# A helical minibinder against an Erysipelothrix GNAT family N-acetyltransferase

A glutamate on a loop, just beyond a short helix, marked the binding site on this GNAT family N-acetyltransferase from Erysipelothrix. It offered a partner both a negative charge and a short hydrocarbon stem. Facing it was a minibinder of 63 residues with two helices.

Target sequence: MKLERVVYPMIRHATLEDLNILLDLDNDIEYSEMENIIKLERVLVYENEDKLIGWLRYNMFWDHIPFLNKLYILKPYRNKGIGLELMNYWETELRAMGHYLAMTSSLAEESAQHFYRKLEYQDAGSFVLPGENLEIIFVKQLGQV

Starting binder sequence: MSEEEVEEIEEQVREIMIELRALRRQLDQMEANGSSPDDIEEIREIIDILQFRKNMLIRMLMQ

Predicted starting complex, target first:
Amino acid sequence: MKLERVVYPMIRHATLEDLNILLDLDNDIEYSEMENIIKLERVLVYENEDKLIGWLRYNMFWDHIPFLNKLYILKPYRNKGIGLELMNYWETELRAMGHYLAMTSSLAEESAQHFYRKLEYQDAGSFVLPGENLEIIFVKQLGQV
Amino acid sequence: MSEEEVEEIEEQVREIMIELRALRRQLDQMEANGSSPDDIEEIREIIDILQFRKNMLIRMLMQ
Repeated sequence: MKLERVVYPMIRHATLEDLNILLDLDNDIEYSEMENIIKLERVLVYENEDKLIGWLRYNMFWDHIPFLNKLYILKPYRNKGIGLELMNYWETELRAMGHYLAMTSSLAEESAQHFYRKLEYQDAGSFVLPGENLEIIFVKQLGQV
Repeated sequence: MSEEEVEEIEEQVREIMIELRALRRQLDQMEANGSSPDDIEEIREIIDILQFRKNMLIRMLMQ
């Protein structure tokens, strides 16, 4: 299909070409870990007009359950449904890969918990790391088991 | 959409993901080896087409 670039935002896996840009934007992960999860295809980027404006990265809880570690949208682009679109894309891709569970977590006092509850994530426990506030663990069943 | 139709689309998504992985690895090697710009661009175009098709299939599944 040849469209003029009717601008559909593009969700794709990050490549190593994205590594430095992502490290500049994401202060919560070390270089070697970002490199590793990009190679494992565990980073999704949201592009608009060739600009990276959001990303999602996950790893594997118990080595086989996708666990979302970061969902971030640049401030000017928030509250436009981009986070929802990234999550829906991620969950759909996971289901196509044969995963039937997805997990994440959020601090109890952060508004992010309401976002995950709206996406039908359910409480599955909690933990407290030393010196930190309560973290809620969320789980969602992807499609019919 | 029936469960069978969903499974068929999911298989197509998986197949595209495998092919994209291989093409990106190939592209990395071509760039490291100094392949011609025309050959590199051809692979990039194939990657773009497959990525677009995958996104269309994902959007069908999301409905």

All structures were computed, and every effect came from comparing predicted interfaces rather than from measurement.

## 1. D48→F and F52→V

The variant carrying D48→F and F52→V was predicted to bind more tightly than the starting design. Neither of these helix 2 positions had made lasting contact, but both new side chains rested against target M10, while binder N55 lost its hydrogen bond to target Y89. Covering the methionine with nonpolar groups probably helped, though neither substitution could be credited alone. The variant became the parent sequence, the basis for further substitutions.

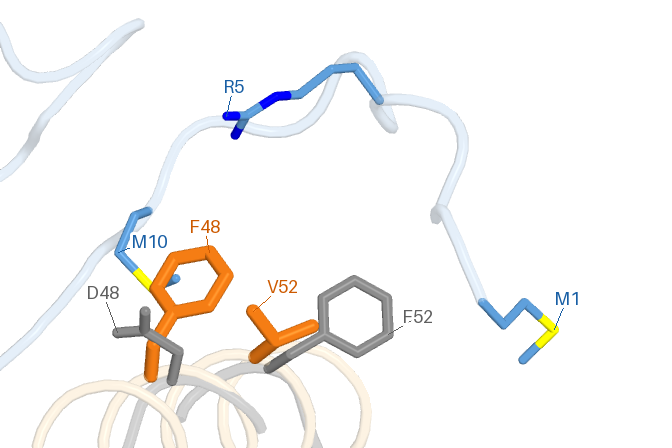
D48→F and F52→V near target M1, R5 and M10, with old side chains gray, new ones orange and target residues blue. Dashes in these pictures mark polar contacts in a single prediction; the discussion ignores those that don't recur across predictions.

## 2. R24→Y

Predicted affinity was far higher for R24→Y than for the parent sequence. On helix 1, the arginine had only grazed target T15, whereas tyrosine lay against target L16 and K39, whose aliphatic carbons plausibly suited a ring. The binder shifted: its M17 and L20 settled on target E41, and its R21 exchanged a salt bridge with that glutamate for a hydrogen bond to the target L40 backbone. Y24 was carried forward.

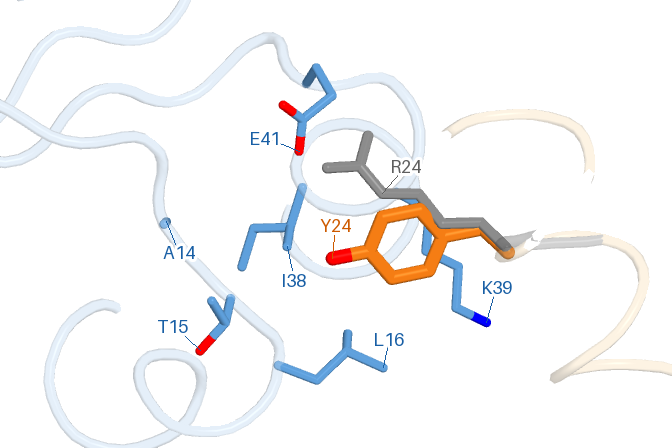
R24→Y near target L16, K39 and E41, with the old binder laid onto the new pose.

## 3. R14→I

Modeling suggested that, upon R14→I, the binder lost much of its affinity. This helix 1 arginine had hydrogen-bonded to the backbone of target A96 and leaned on target M97. An isoleucine side chain cannot donate that bond, a possible cause, although the variant could not be placed reliably. R14 was kept.

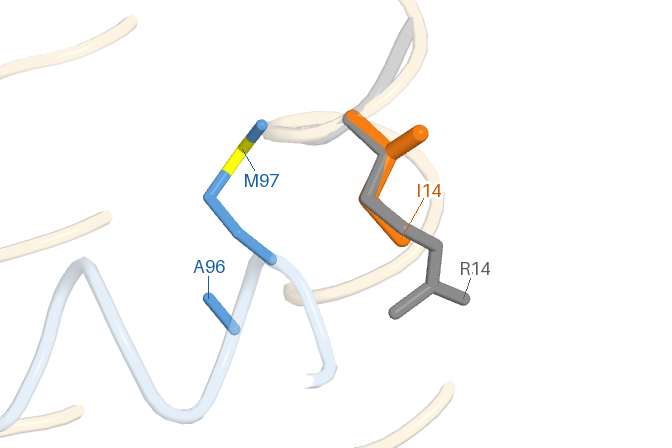
R14→I near target A96 and M97, with the variant laid onto the parent's pose.

## 4. Y24→R and F48→R

With Y24→R and F48→R in place, the modeled binder fell far short of the parent sequence. R24 gave up target L16 and K39 for a salt bridge to target E41, and the binder moved. Binder F48, which in the parent now lay against target V6 and Y8, became an arginine without a steady partner. New salt bridges apparently did not replace the lost packing, and both substitutions were dropped.

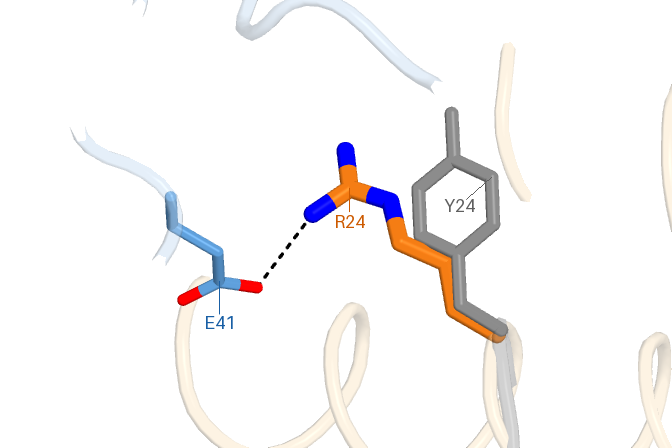
Y24→R near target E41, with the old binder laid onto the new pose.

## 5. R14→H and N55→F

Predicted binding was severely impaired under R14→H and N55→F. Histidine scarcely reached target A96. On helix 2, phenylalanine packed against target M10, I11 and Y89, but forfeited the asparagine's hydrogen bonds to the I11 backbone and Y89. The pose shifted, and either loss of polar anchoring could have been responsible. Neither substitution was kept.

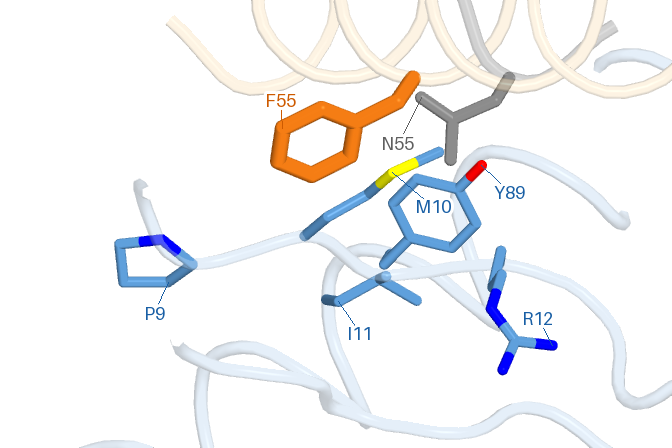
N55→F among target P9, M10, I11, R12 and Y89.

## 6. F48→M and L61→V

Taken together, F48→M and L61→V appeared strongly to disfavor binding in the model. M48 left target V6 and Y8 and merely brushed target M10, while the shorter V61 hardly reached target T92, where leucine had packed. Looser contact along helix 2 may have allowed the accompanying shift in pose. The parent sequence stood.

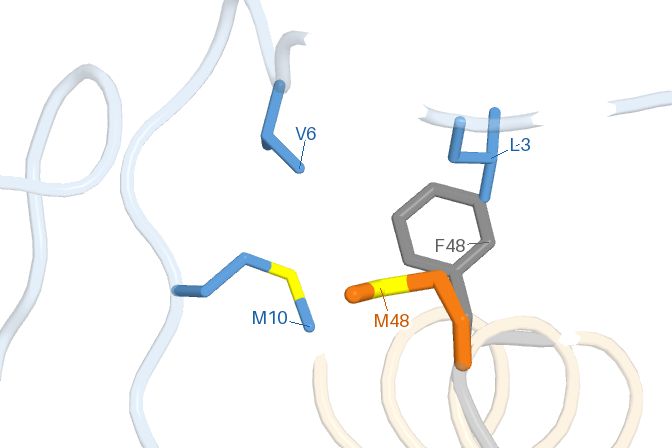
F48→M near target L3, V6 and M10, with the old binder laid onto the new pose.

## 7. F48→V

The F48→V variant was predicted to bind about as tightly as the parent sequence. Valine surrendered the packing on target V6 and Y8 and only skimmed target T15. Binder Q51 gained a hydrogen bond to the target A14 backbone, while the binder's own E41 approached the like-charged target E17. The ring thus seemed dispensable, though the substitution was not adopted.

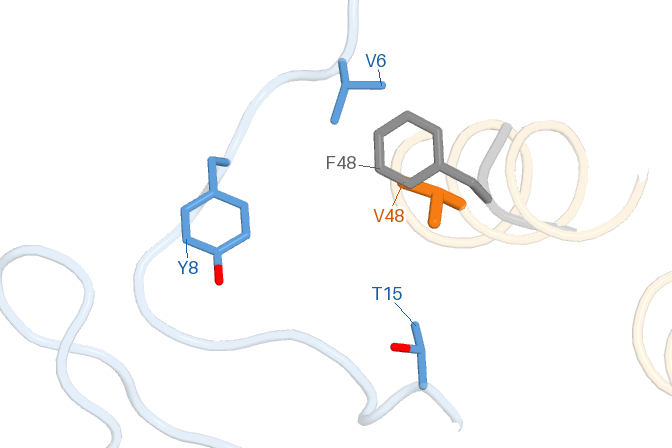
F48→V near target V6, Y8 and T15.

## 8. E10→Y

For E10→Y, computed affinity was far lower than that of the parent sequence. The helix 1 glutamate had rested on target A96; tyrosine instead met target T92 and R95, hydrogen-bonding to the latter. As the binder shifted, its R14 left target M97 and its M17 and L20 left target E41. The local gain probably cost more elsewhere, and E10 stayed.

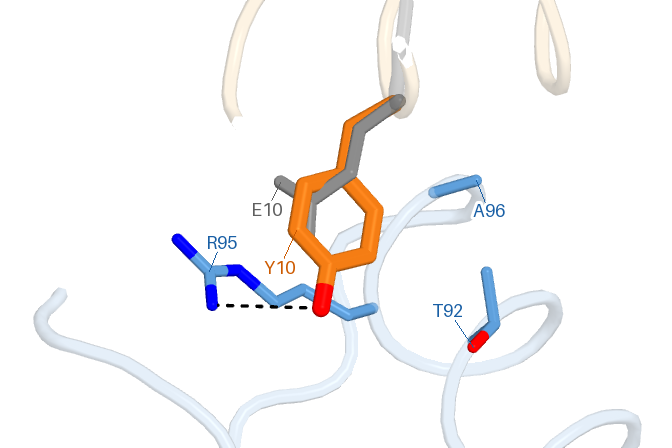
E10→Y near target T92, R95 and A96, with the old binder laid onto the new pose.

## 9. R21→K and D38→E

Modeling suggested that the binder lost affinity upon R21→K and D38→E. Binder R21 had packed against target L40 and hydrogen-bonded to its backbone, whereas lysine found no lasting partner. Binder D28 also lost its packing on target K39. Position 38 on helix 2 made no steady contact in either form, so the lysine was the likelier cause. Both were discarded.

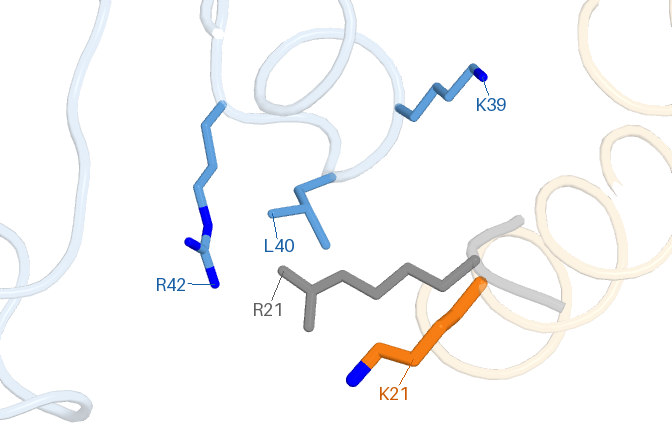
R21→K near target K39, L40 and R42.

## 10. E42→A and M56→P

With E42→A and M56→P, the binder was predicted to underperform the parent sequence by a wide margin. Neither original residue had steadily touched the target, and the variant had no dependable placement. Proline lacks the amide hydrogen that a helix needs and may have disrupted helix 2, although its effect was not isolated. The parent sequence remained.

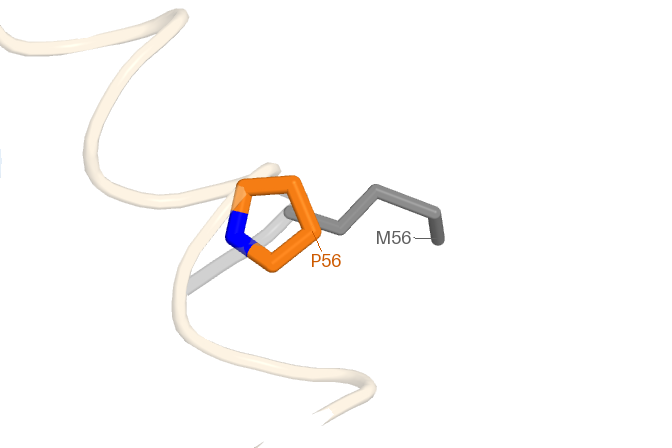
M56→P, with the variant laid onto the parent's pose and no target residue close enough to draw.

## 11. Y24→R and D28→Y

Under Y24→R and D28→Y, modeled binding was greatly weakened. R24 turned to target H13 and E41. One helical turn along, Y28 reached target L16 but sacrificed the aspartate's salt bridge to target K39. The binder shifted, and a ring at position 28 apparently could not stand in for one at 24. Neither change was retained.

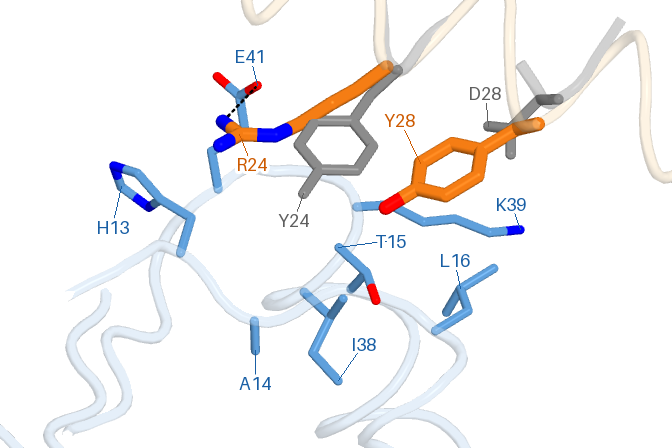
Y24→R and D28→Y near target H13, L16, K39 and E41, with the old binder laid onto the new pose.

## 12. E10→Y and Y24→R

As a pair, E10→Y and Y24→R were predicted to disfavor binding. Y10 covered target T92, R95 and A96, and R24 lay on target T15 instead of L16 and K39. In the altered pose, binder R14 lost its hydrogen bond to target A96. The contacts did not explain why the loss was milder than with E10→Y alone. The pair was set aside.

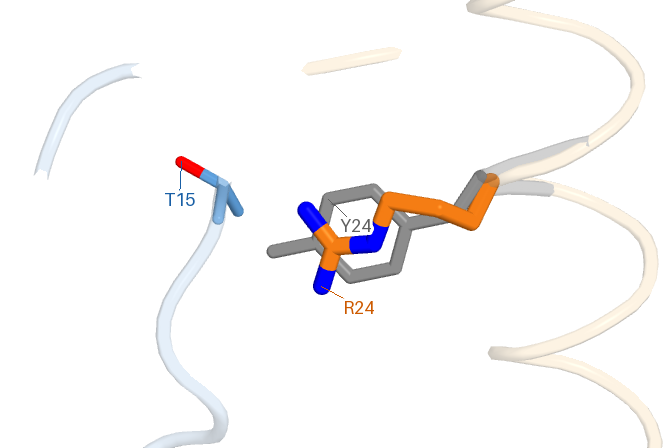
Y24→R near target T15, with the old binder laid onto the new pose.

## 13. R14→S and K54→Y

The complex with the R14→S and K54→Y variant was predicted to be much weaker than the parent's. On helix 2, K54 had formed salt bridges to target E41 and E93, which neutral tyrosine cannot do, and serine was probably too short to replace R14 at target A96. No trustworthy pose emerged to test either explanation, and the variant was dropped.

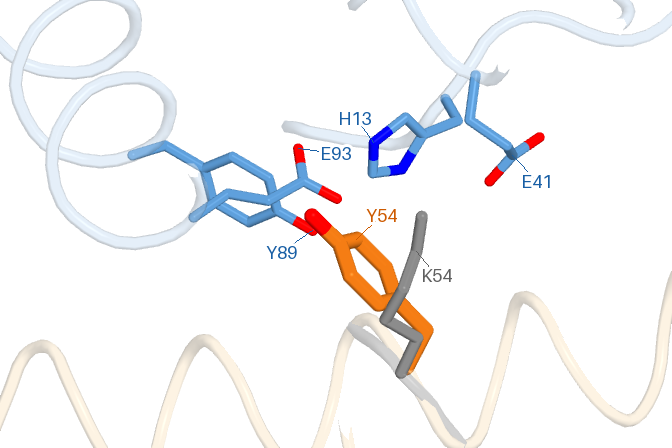
K54→Y near target H13, E41, Y89 and E93, with the variant laid onto the parent's pose.

## 14. E10→D and L61→M

Modeling indicated a large loss of affinity upon E10→D and L61→M. The original residues had packed against target A96 and T92, respectively. Both substitutions were conservative, yet the variant could not be positioned with confidence, so the contacts left the loss unexplained. The parent sequence was unchanged.

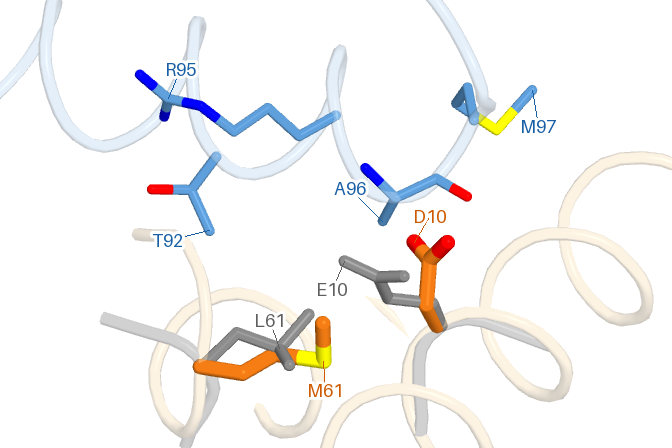
L61→M and E10→D near target T92, R95, A96 and M97, with the variant laid onto the parent's pose.

## 15. R21→K and Y24→R

With R21→K and Y24→R in place, the binder was expected to trail far behind the parent sequence. Both side chains converged on target E41, K21 by packing and R24 through a salt bridge, abandoning target L16, K39 and L40. Binder M17 and L20 slid off that glutamate, again suggesting that charge pairing was a poor trade for packing here. Neither substitution survived.

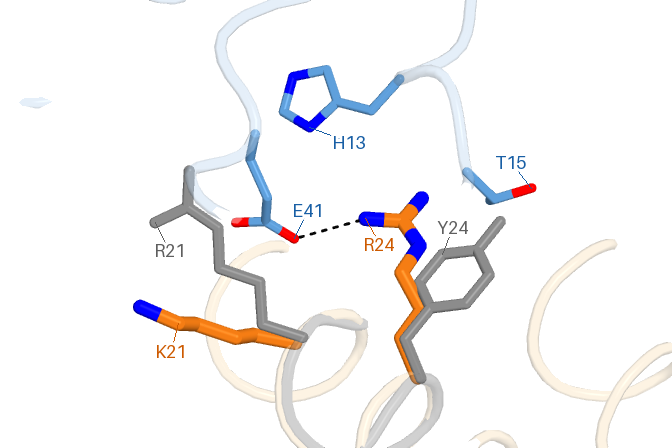
Y24→R and R21→K near target H13, T15 and E41, with the old binder laid onto the new pose.

## 16. R21→M and F48→E

With R21→M and F48→E in place, the binder was predicted to outbind the parent sequence. Methionine gave up a backbone hydrogen bond but packed against target L40 and E41, and it removed a positive charge from beside target R42. E48 sat near target E17, a seemingly unfavorable pairing. Binder Q51 and R59 gained hydrogen bonds to the backbones of target A14 and I11, respectively, while binder Y24 left target L16. Relief of repulsion at position 21 was a plausible but unproven cause. Both substitutions entered the parent sequence.

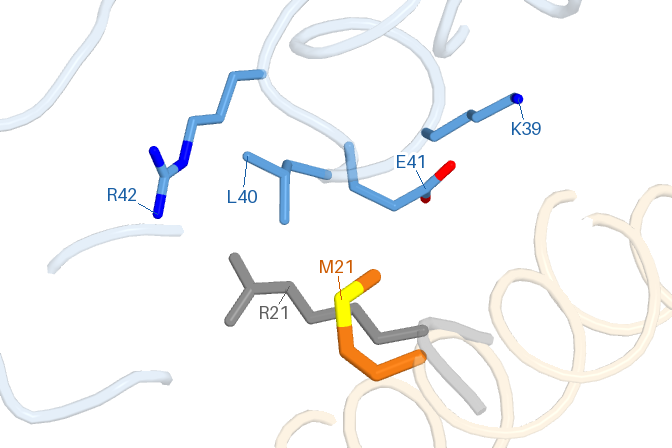
R21→M near target K39, L40, E41 and R42.

## 17. Y24→R

Computed binding was sharply impaired under Y24→R. Arginine traded the ring's contact with target K39 for packing and a salt bridge at target E41. The binder moved, pulling its M17 and L20 off that glutamate and its M21 off target L40. This lone substitution supported the view that tyrosine held helix 1 in its favored position. Y24 stayed.

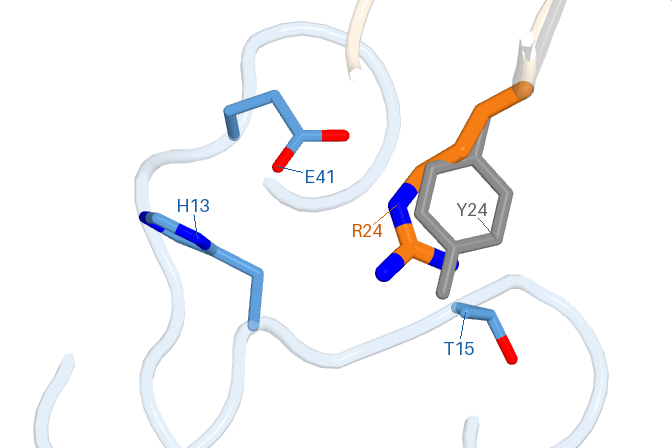
Y24→R near target H13, T15 and E41, with the old binder laid onto the new pose.

## 18. E10→R

Taken on its own, E10→R appeared neutral for predicted binding. Arginine kept the contact with target A96 and added target R95, while binder R59 slipped off target P9. Tolerance of the reversal suggested that charge mattered little at position 10. The parent sequence kept its glutamate.

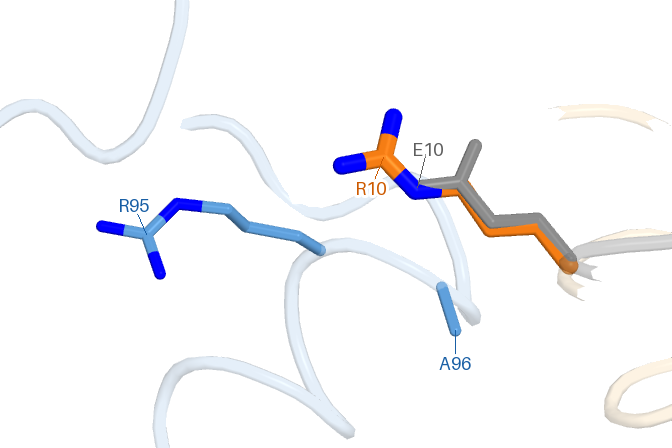
E10→R near target R95 and A96.

## 19. E10→Y and K54→S

The variant with E10→Y and K54→S was predicted to bind far less tightly than the parent sequence. Tyrosine added packing and a hydrogen bond at target R95, but serine lost the lysine's salt bridges to target E41 and E93. Binder Q51 and R59 also lost their bonds to the target backbone. Because E10→Y had been harmful alone, the loss could not be assigned to serine. Neither was adopted.

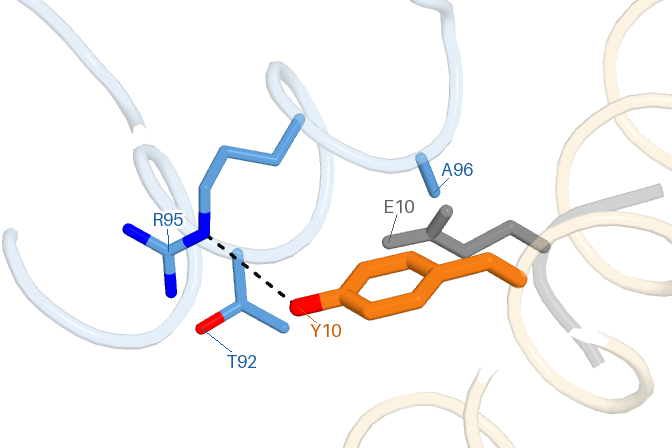
E10→Y near target T92, R95 and A96.

## The final design and the target's preferences

Variant 16 was the best overall. It differed from the start by R21→M, R24→Y, D48→E and F52→V, and was predicted to bind far better, through a confidently modeled interface.

Final binder sequence: MSEEEVEEIEEQVREIMIELMALYRQLDQMEANGSSPDDIEEIREIIEILQVRKNMLIRMLMQ

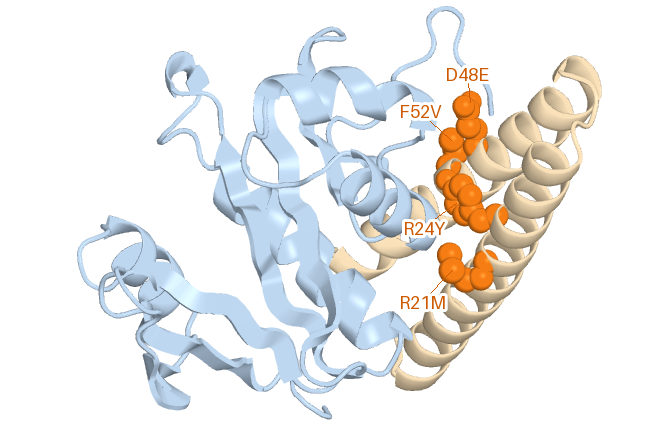
The final complex, with the target pale blue, the binder pale orange and side chains that differ from the start as orange spheres.

On binder helix 1, the predictions favored tyrosine at 24 against target K39, the clearest single gain, and arginine at 14 to reach the target A96 backbone. The preferred pose laid nonpolar side chains at 17, 20 and 21 over target E41 and paired binder D28 with target K39.

On helix 2, the favored designs kept lysine at 54 between target E41 and E93, hydrogen-bonding residues at 51 and 55, and hydrophobic residues at 58, 61 and 62 along the target helix bearing Y89 and T92, although none of these was tested alone. Binder position 48 did not need a ring, and position 10 accepted glutamate or arginine.

The predictions argued against arginine at 24, tyrosine at 10, shorter replacements for R14 and, probably, proline within helix 2. Above all, they disfavored new local contacts that came at the price of the binder's nonpolar packing on target E41.